# Variants of a minibinder against an MmcQ/YjbR family DNA-binding protein

The surface covered by the binder consisted of several strands and neighbouring loops of an MmcQ/YjbR family DNA-binding protein from Oscillospiraceae, where aromatic side chains lay among basic ones.

Target sequence: MTKEEYLDFCGSIAGATYDQPFNEDFQTTALRHWDTKKWFGLLMLHNDRWIVNLKLKPEEVLFYRDIYKGVTEAYHMNKVHWITLYLDSDVPTEEIEDLTLRSFELTKSKDKKKTKKRKEAL

Starting binder, a helical design of 65 residues: QRPSNLTENDVREYLSLMRQFKSPQEEDAFWAWLNKNYPEIAEEDVEDPAELRRYIDEFRAARRQ

Predicted complex (target, then binder):
Amino acid sequence: MTKEEYLDFCGSIAGATYDQPFNEDFQTTALRHWDTKKWFGLLMLHNDRWIVNLKLKPEEVLFYRDIYKGVTEAYHMNKVHWITLYLDSDVPTEEIEDLTLRSFELTKSKDKKKTKKRKEAL
Amino acid sequence: QRPSNLTENDVREYLSLMRQFKSPQEEDAFWAWLNKNYPEIAEEDVEDPAELRRYIDEFRAARRQ
């Protein structure tokens, strides 16, 4: 999967956006929930390869690192909660998309639950 | 105050902190240290760069002896 194909997929996710956090580095891309700005991924060029860091449940982190060579310990992030996924690897496109959606759901704000609880308490 | 600017610049600040480690091995040691010494924080993950900086400073102080 190319970096451009990956970003096109991210742009298709309802409620997702992305930005470049550095003025001098247009390669690093933060993947965010548009409403909360919370990140669900970090796209970077690392050793001339495109990687994306994704948040998963800790058991899923271990599972996917075990079955794919293209899934490694997280670069720059907590290795308990994050993976590094190489876009050009043994990970099929459909799995890259699924893991991205899992990270998006896992990082989705609890604000709907908090807002619902606040309304119920009023 | 700057909490909203920190939130909007959170990835930049986060990665700037990570890039200050002398090596990938030192960064890996930091995460291992955090997970060992603050398991409740590791379980919920740290997103706030100001909190992350405090933990990194503590880690570096501990390694200096």
């Amino acid at each position: 999967m190319t970096k451009e194909e990956y970003l096109d997929f991210c742009g298709s996710i309802a409620g997702a956006t992305y930005d470049q956090p550095f003025n001098e580095d247009f390669q690093t891309t933060a993947l965010r929930h548009w409403d909360t700005k919370k990140w669900f991924g970090l796209l970077m060029l690392h050793n001339d390869r495109w990687i994306v860091n994704l948040k998963l449940k800790p058991e899923e982190v271990l599972f996917y690192r075990d079955i794919y060579k293209g899934v490694t310990e997280a670069y720059h992030m907590n290795k308990v909660h994050w993976i590094t996924l190489y876009l050009d690897s043994d990970v099929p496109t459909e799995e890259i998309e699924d893991l991205t959606l899992r990270s998006f759901e896992l990082t989705k704000s609890k604000d709907k639950k908090k807002t619902k609880k606040r309304k119920e308490a009023l | 105050q700057r909490p909203s600017n920190l939130t909007e610049n959170d990835v930049r600040e986060y990665l700037s902190l990570m890039r200050q480690f002398k090596s990938p091995q030192e960064e890996d040691a930091f995460w291992a240290w955090l997970n060992k010494n603050y398991p409740e924080i590791a379980e919920e993950d740290v997103e706030d760069p100001a909190e992350l900086r405090r933990y990194i400073d503590e880690f570096r102080a501990a390694r200096r002896q």

All structures were predicted and every effect was judged from a computed assessment of the interface, so nothing here was measured. Each variant was built on, and compared with, the incumbent, the best design up to that point. Residues belong to the binder unless marked as the target's.

## Met18His + Asn35Ser + Asp45Phe

This variant was a far poorer predicted binder. Originally, Met18 in helix 1 lay against target His76, Asn35 in helix 2 hydrogen-bonded to target Asn78, and loop residue Asp45 hydrogen-bonded to target Trp82. The variant could not be placed reliably, leaving the responsible mutation unknown.

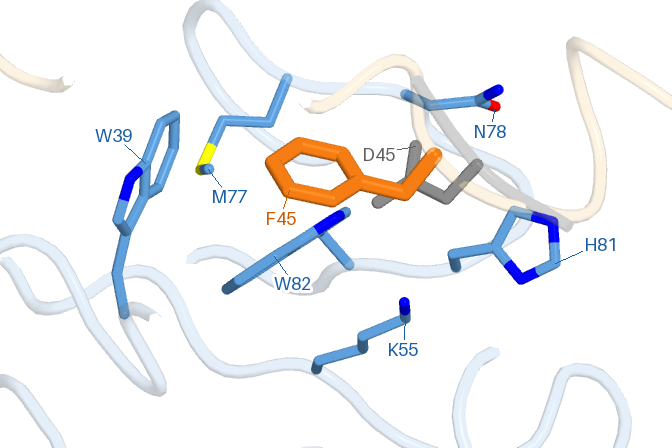
Asp45Phe overlaid on the earlier pose near target Lys55, His81 and Trp82, with the old side chain gray, the new one orange and target residues blue. Throughout, dashed lines are the polar contacts of just the one model drawn; a bond that most other predictions lack is treated as absent in the text.

## Leu15Trp + Trp31Leu + Ala42Tyr

With one mutation in each helix, the modelled interface deteriorated. Leu15 had contacted target Phe22 and Leu42, Trp31 had covered target Met77 and Asn78, and the Ala42 backbone had hydrogen-bonded to target His81. No dependable arrangement emerged, so crowding at 15 or lost packing at 31 remained conjecture.

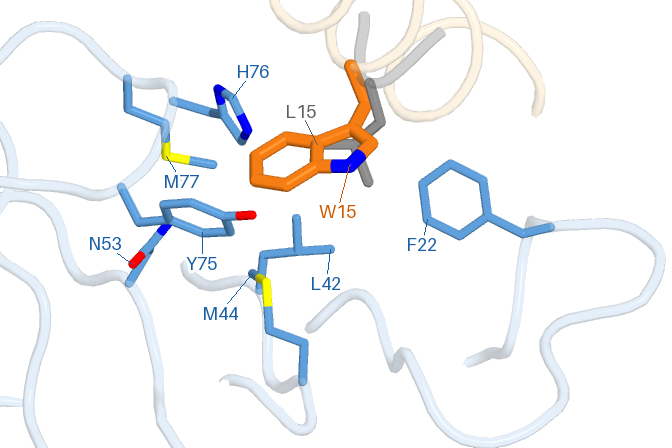
Leu15Trp among target Phe22, Leu42, Met44 and His76.

## Met18Gln + Arg19Trp + Asp45Gly

Predicted binding was essentially unchanged, and the starting design stayed. In helix 1, Gln18 still met target His76, while Trp19 found no stable partner. Gly45 gave up the hydrogen bond to target Trp82, perhaps offset by new contacts from Glu8, Glu43 and Glu44.

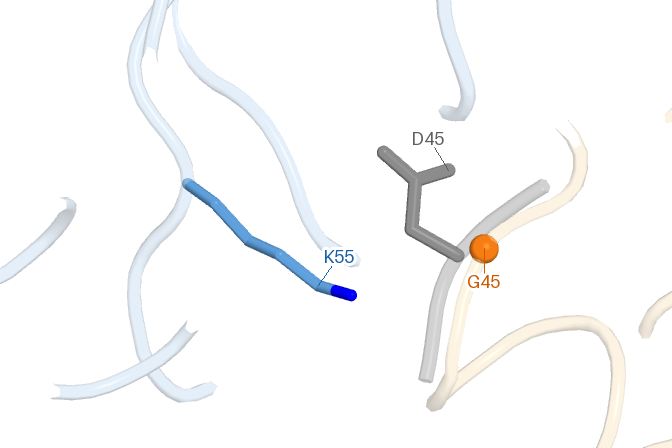
Asp45Gly beside target Lys55, with the old binder overlaid on the new pose.

## Asp28Lys + Asp45Glu

The modelled interface improved, and this pair was carried forward. In helix 2, Asp28 had formed a salt bridge with target Lys79. Lys28 paired instead with target Glu73, while Glu27 took over target Lys79, and Glu45 preserved the hydrogen bond to target Trp82. Engaging both target charges plausibly helped, although neither mutation was tested alone.

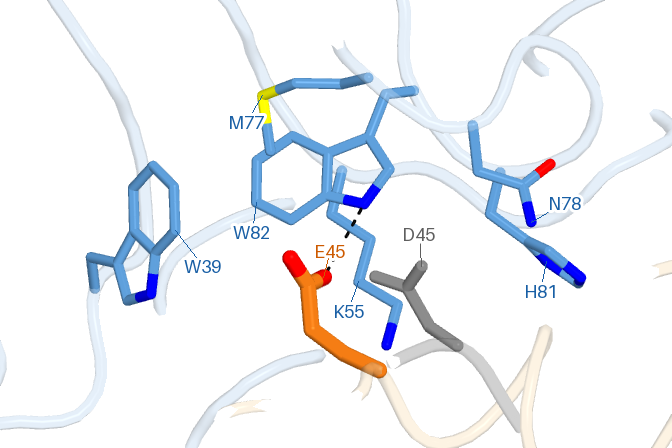
Asp45Glu near target Lys55, His81 and Trp82.

## Leu15Met

Leu15Met gave a comparable predicted binder and was not adopted. Methionine rested against target Phe22 and His76, as leucine did in the incumbent, suggesting that either medium-sized hydrophobic side chain suited these rings.

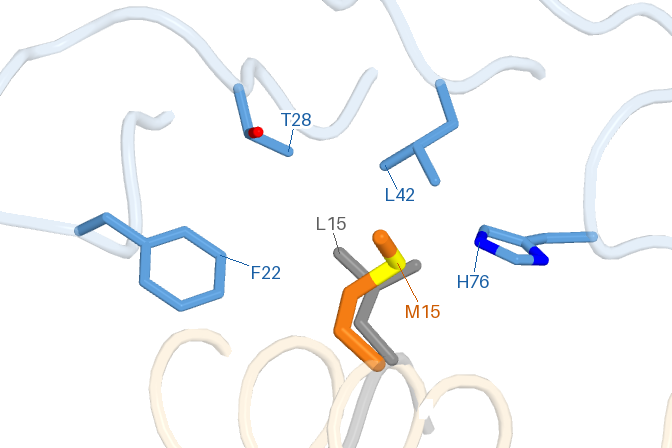
Leu15Met with target Phe22, Leu42 and His76.

## Leu6Val + Glu43Asn

A poorer predicted binder resulted. In the N-terminal loop, the shorter Val6 lost leucine's contact with target Lys37. Asn43 in helix 3 kept both the backbone hydrogen bond to target Lys55 and the packing against target His81. Either reduced reach at 6 or the missing negative charge at 43 could have been responsible.

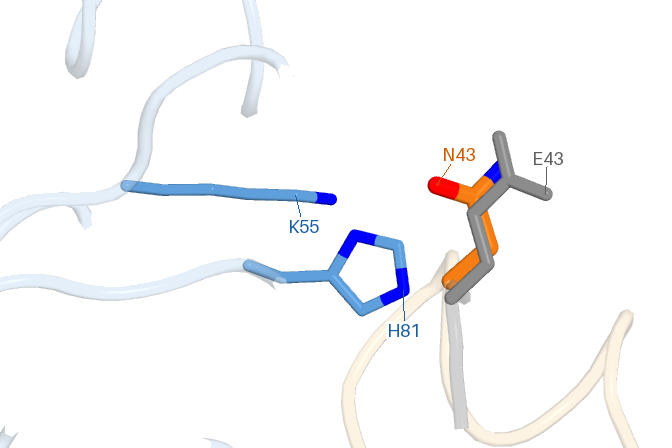
Glu43Asn beside target Lys55 and His81.

## Asp10Ser + Glu45Phe

The modelled interface held steady, leaving the incumbent in place. Ser10 in helix 1 replaced a salt bridge to target Arg32 with a hydrogen bond. Phe45 traded its predecessor's hydrogen bond for packing against target Trp39, Met77 and Trp82, so nonpolar contact may have compensated for polar losses.

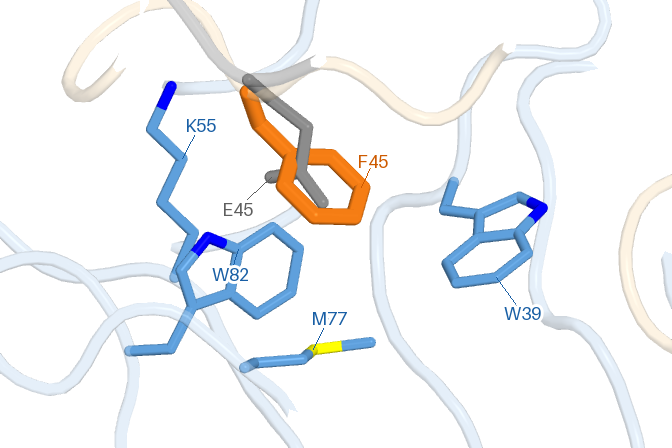
Glu45Phe among target Trp39, Lys55, Met77 and Trp82.

## Leu15Asn

With Leu15Asn alone, the modelled interface deteriorated sharply. Leucine had lain against target Phe22 and His76, whereas the variant had no trustworthy placement. Asparagine is close to leucine in size, so the likely cost was burying a polar amide in a hydrophobic patch.

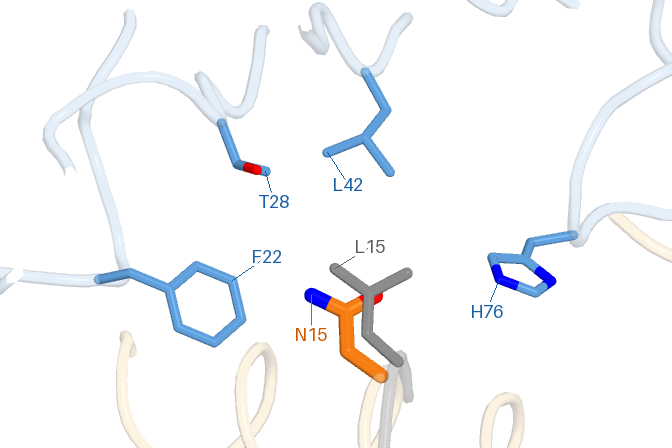
Leu15Asn overlaid on the earlier pose near target Phe22, Leu42 and His76.

## Thr7Phe

Thr7Phe made little difference to predicted binding and was set aside. The loop threonine had only grazed the target, while phenylalanine lay against target Arg32 and Lys37 and made a backbone hydrogen bond to the arginine. Why these additions brought no benefit was unclear.

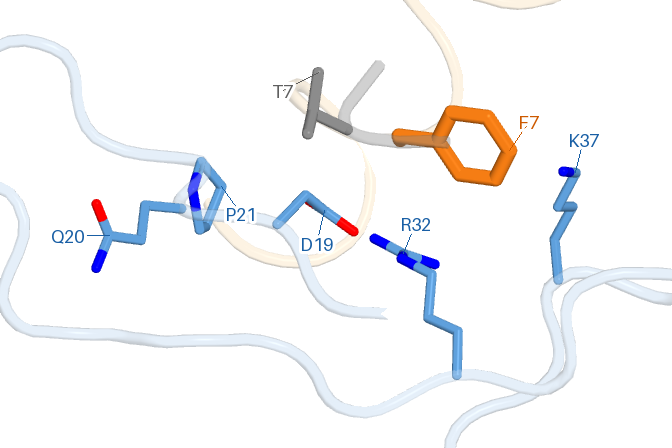
Thr7Phe near target Pro21, Arg32 and Lys37.

## Tyr14Ala + Glu27Asn + Glu45Asp

Together these mutations produced a much poorer predicted binder. Tyr14 in helix 1 had contacted target Trp39 and hydrogen-bonded to the target His76 backbone. Glu27 had engaged target His76 and Lys79, and Glu45 target Trp82. Removing an aromatic ring and a charge probably mattered more than shortening an acid, but the variant's position was too uncertain to confirm this.

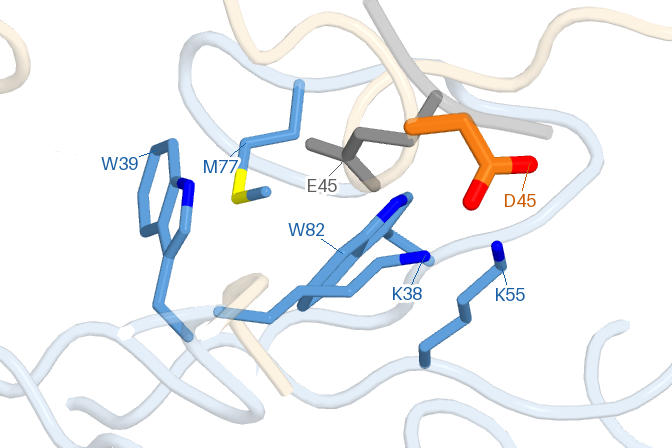
Glu45Asp overlaid on the earlier pose near target Lys38, Lys55 and Trp82.

## Trp31Ser + Ala42Gln + Glu43Asp

The modelled interface deteriorated greatly, and the binder shifted. Ser31 scarcely reached target Met77, Asn78 and Lys79, which tryptophan had covered. Gln42 had no lasting contact, and Glu45 left target Trp82. New salt bridges, from Asp43 to target Lys55 and Glu44 to target Lys38, apparently could not compensate.

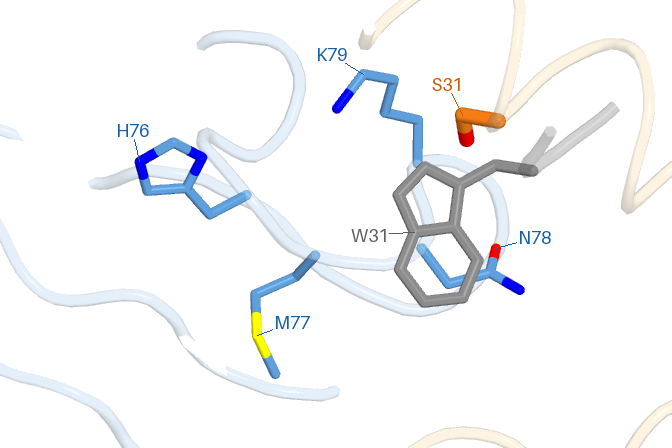
Trp31Ser beside target Met77, Asn78 and Lys79.

## Trp31Gln

On its own, Trp31Gln yielded a poorer predicted binder. Glutamine retained contact with target Lys79 but lost target Met77 and Asn78, although Glu45 now reached the methionine. This target loop seemed to favor the broad indole ring, consistent with the earlier variants carrying leucine or serine here.

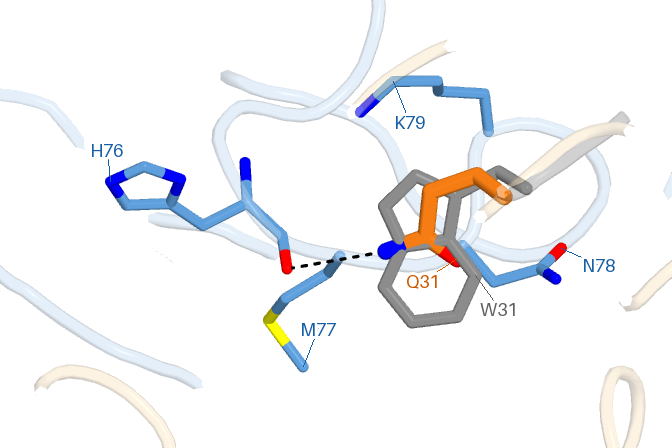
Trp31Gln beside target Met77, Asn78 and Lys79.

## Leu6Met + Arg12Lys + Leu34Phe

The variant was about level with the incumbent as a predicted binder and was not kept. Lys12 in helix 1 stayed against target Pro21 and Phe22 without arginine's salt bridge to target Glu24, suggesting that the bridge was dispensable. Met6 only brushed target Lys37, as Phe34 in helix 2 did target Asn78.

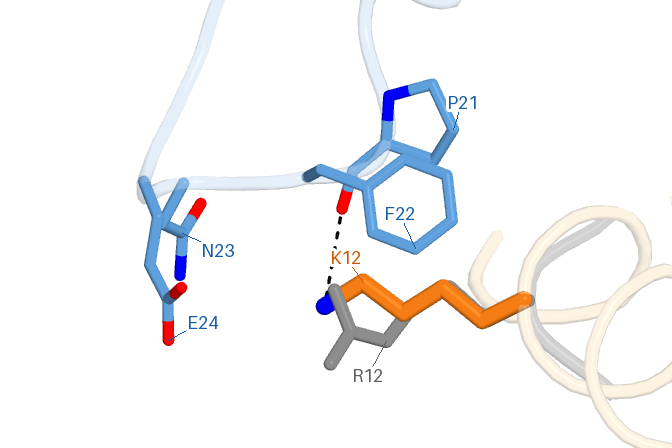
Arg12Lys near target Pro21, Phe22 and Glu24.

## Glu47Gln

Glu47Gln improved the modelled interface and joined the incumbent. This loop residue still touched target Lys38, but now also packed against target Trp39 and hydrogen-bonded to its backbone. Unlike a carboxylate, an amide can donate a hydrogen bond to a backbone carbonyl, which may explain the gain.

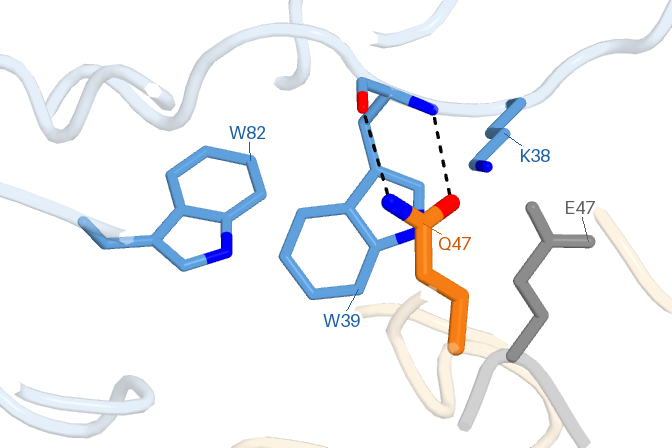
Glu47Gln with target Lys38, Trp39 and Trp82.

## Arg12Lys + Glu44Gln + Glu45Asp

This combination was a better predicted binder and became the incumbent. Lys12 kept target Phe22 but lost polar links to target Pro21 and Glu24. Gln44 in helix 3 lost a backbone hydrogen bond to target Lys38. Asp45, the starting residue restored, held target Lys55 and Trp82 without bridging to target Lys38. These losses did not explain the improvement, and no single mutation could be credited.

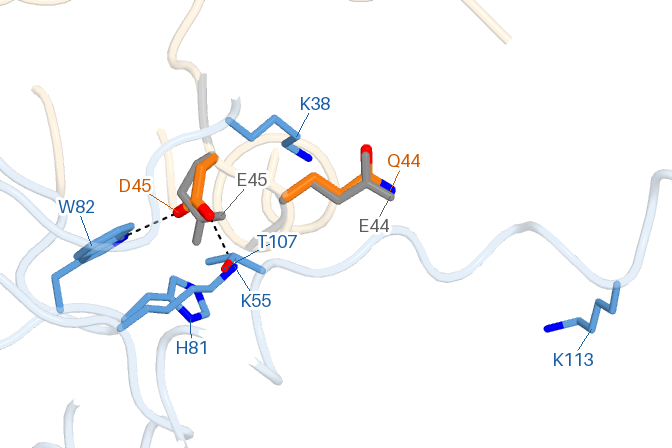
Glu45Asp and Glu44Gln near target Lys38, Lys55 and Trp82.

## Met18Leu + Glu43Asp

After these two conservative mutations, the modelled interface deteriorated. Leu18 still contacted target His76, and Asp43 still engaged target Lys55 and His81. Leu15, however, lost contact with target Phe22, so a subtle displacement of helix 1 was a possible cause.

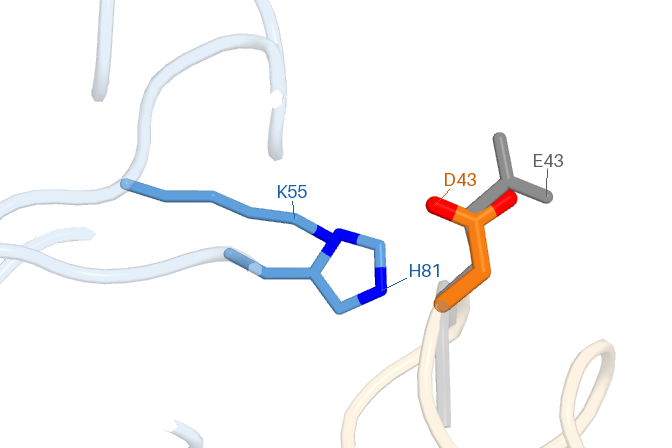
Glu43Asp beside target Lys55 and His81.

## The final design and the target's preferences

The best design carried Arg12Lys + Asp28Lys + Glu44Gln + Glu47Gln. It was a far better predicted binder than the start, with a confidently modelled interface.

Final sequence: QRPSNLTENDVKEYLSLMRQFKSPQEEKAFWAWLNKNYPEIAEQDVQDPAELRRYIDEFRAARRQ

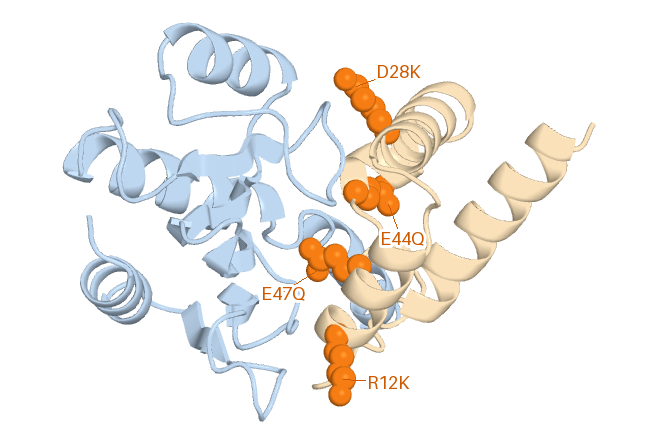
The final complex, with the target pale blue, the binder pale orange and side chains that differ from the start as orange spheres.

The predictions favored a hydrophobic centre, supported most directly by single mutations at 15 and 31. Position 15 suited leucine or methionine against target Phe22 and His76, and position 31 suited tryptophan across target Met77 to Lys79. Tyr14 and Glu27 also appeared important around target His76, although they were changed only in combination.

Around this centre, the predictions favored matched polar groups: an amide at 47 for the target Trp39 backbone and, less certainly, lysine at 28 for target Glu73 alongside glutamate at 27 for target Lys79. Aspartate at 45 suited target Lys55 and Trp82, though that position tolerated quite different residues in some combinations.

The changes to avoid were a small polar residue at 15 and a smaller side chain at 31. Every variant replacing Glu43 also fared worse, always with other mutations present. Extra contacts at the edge, as at position 7, did not ensure better predicted binding.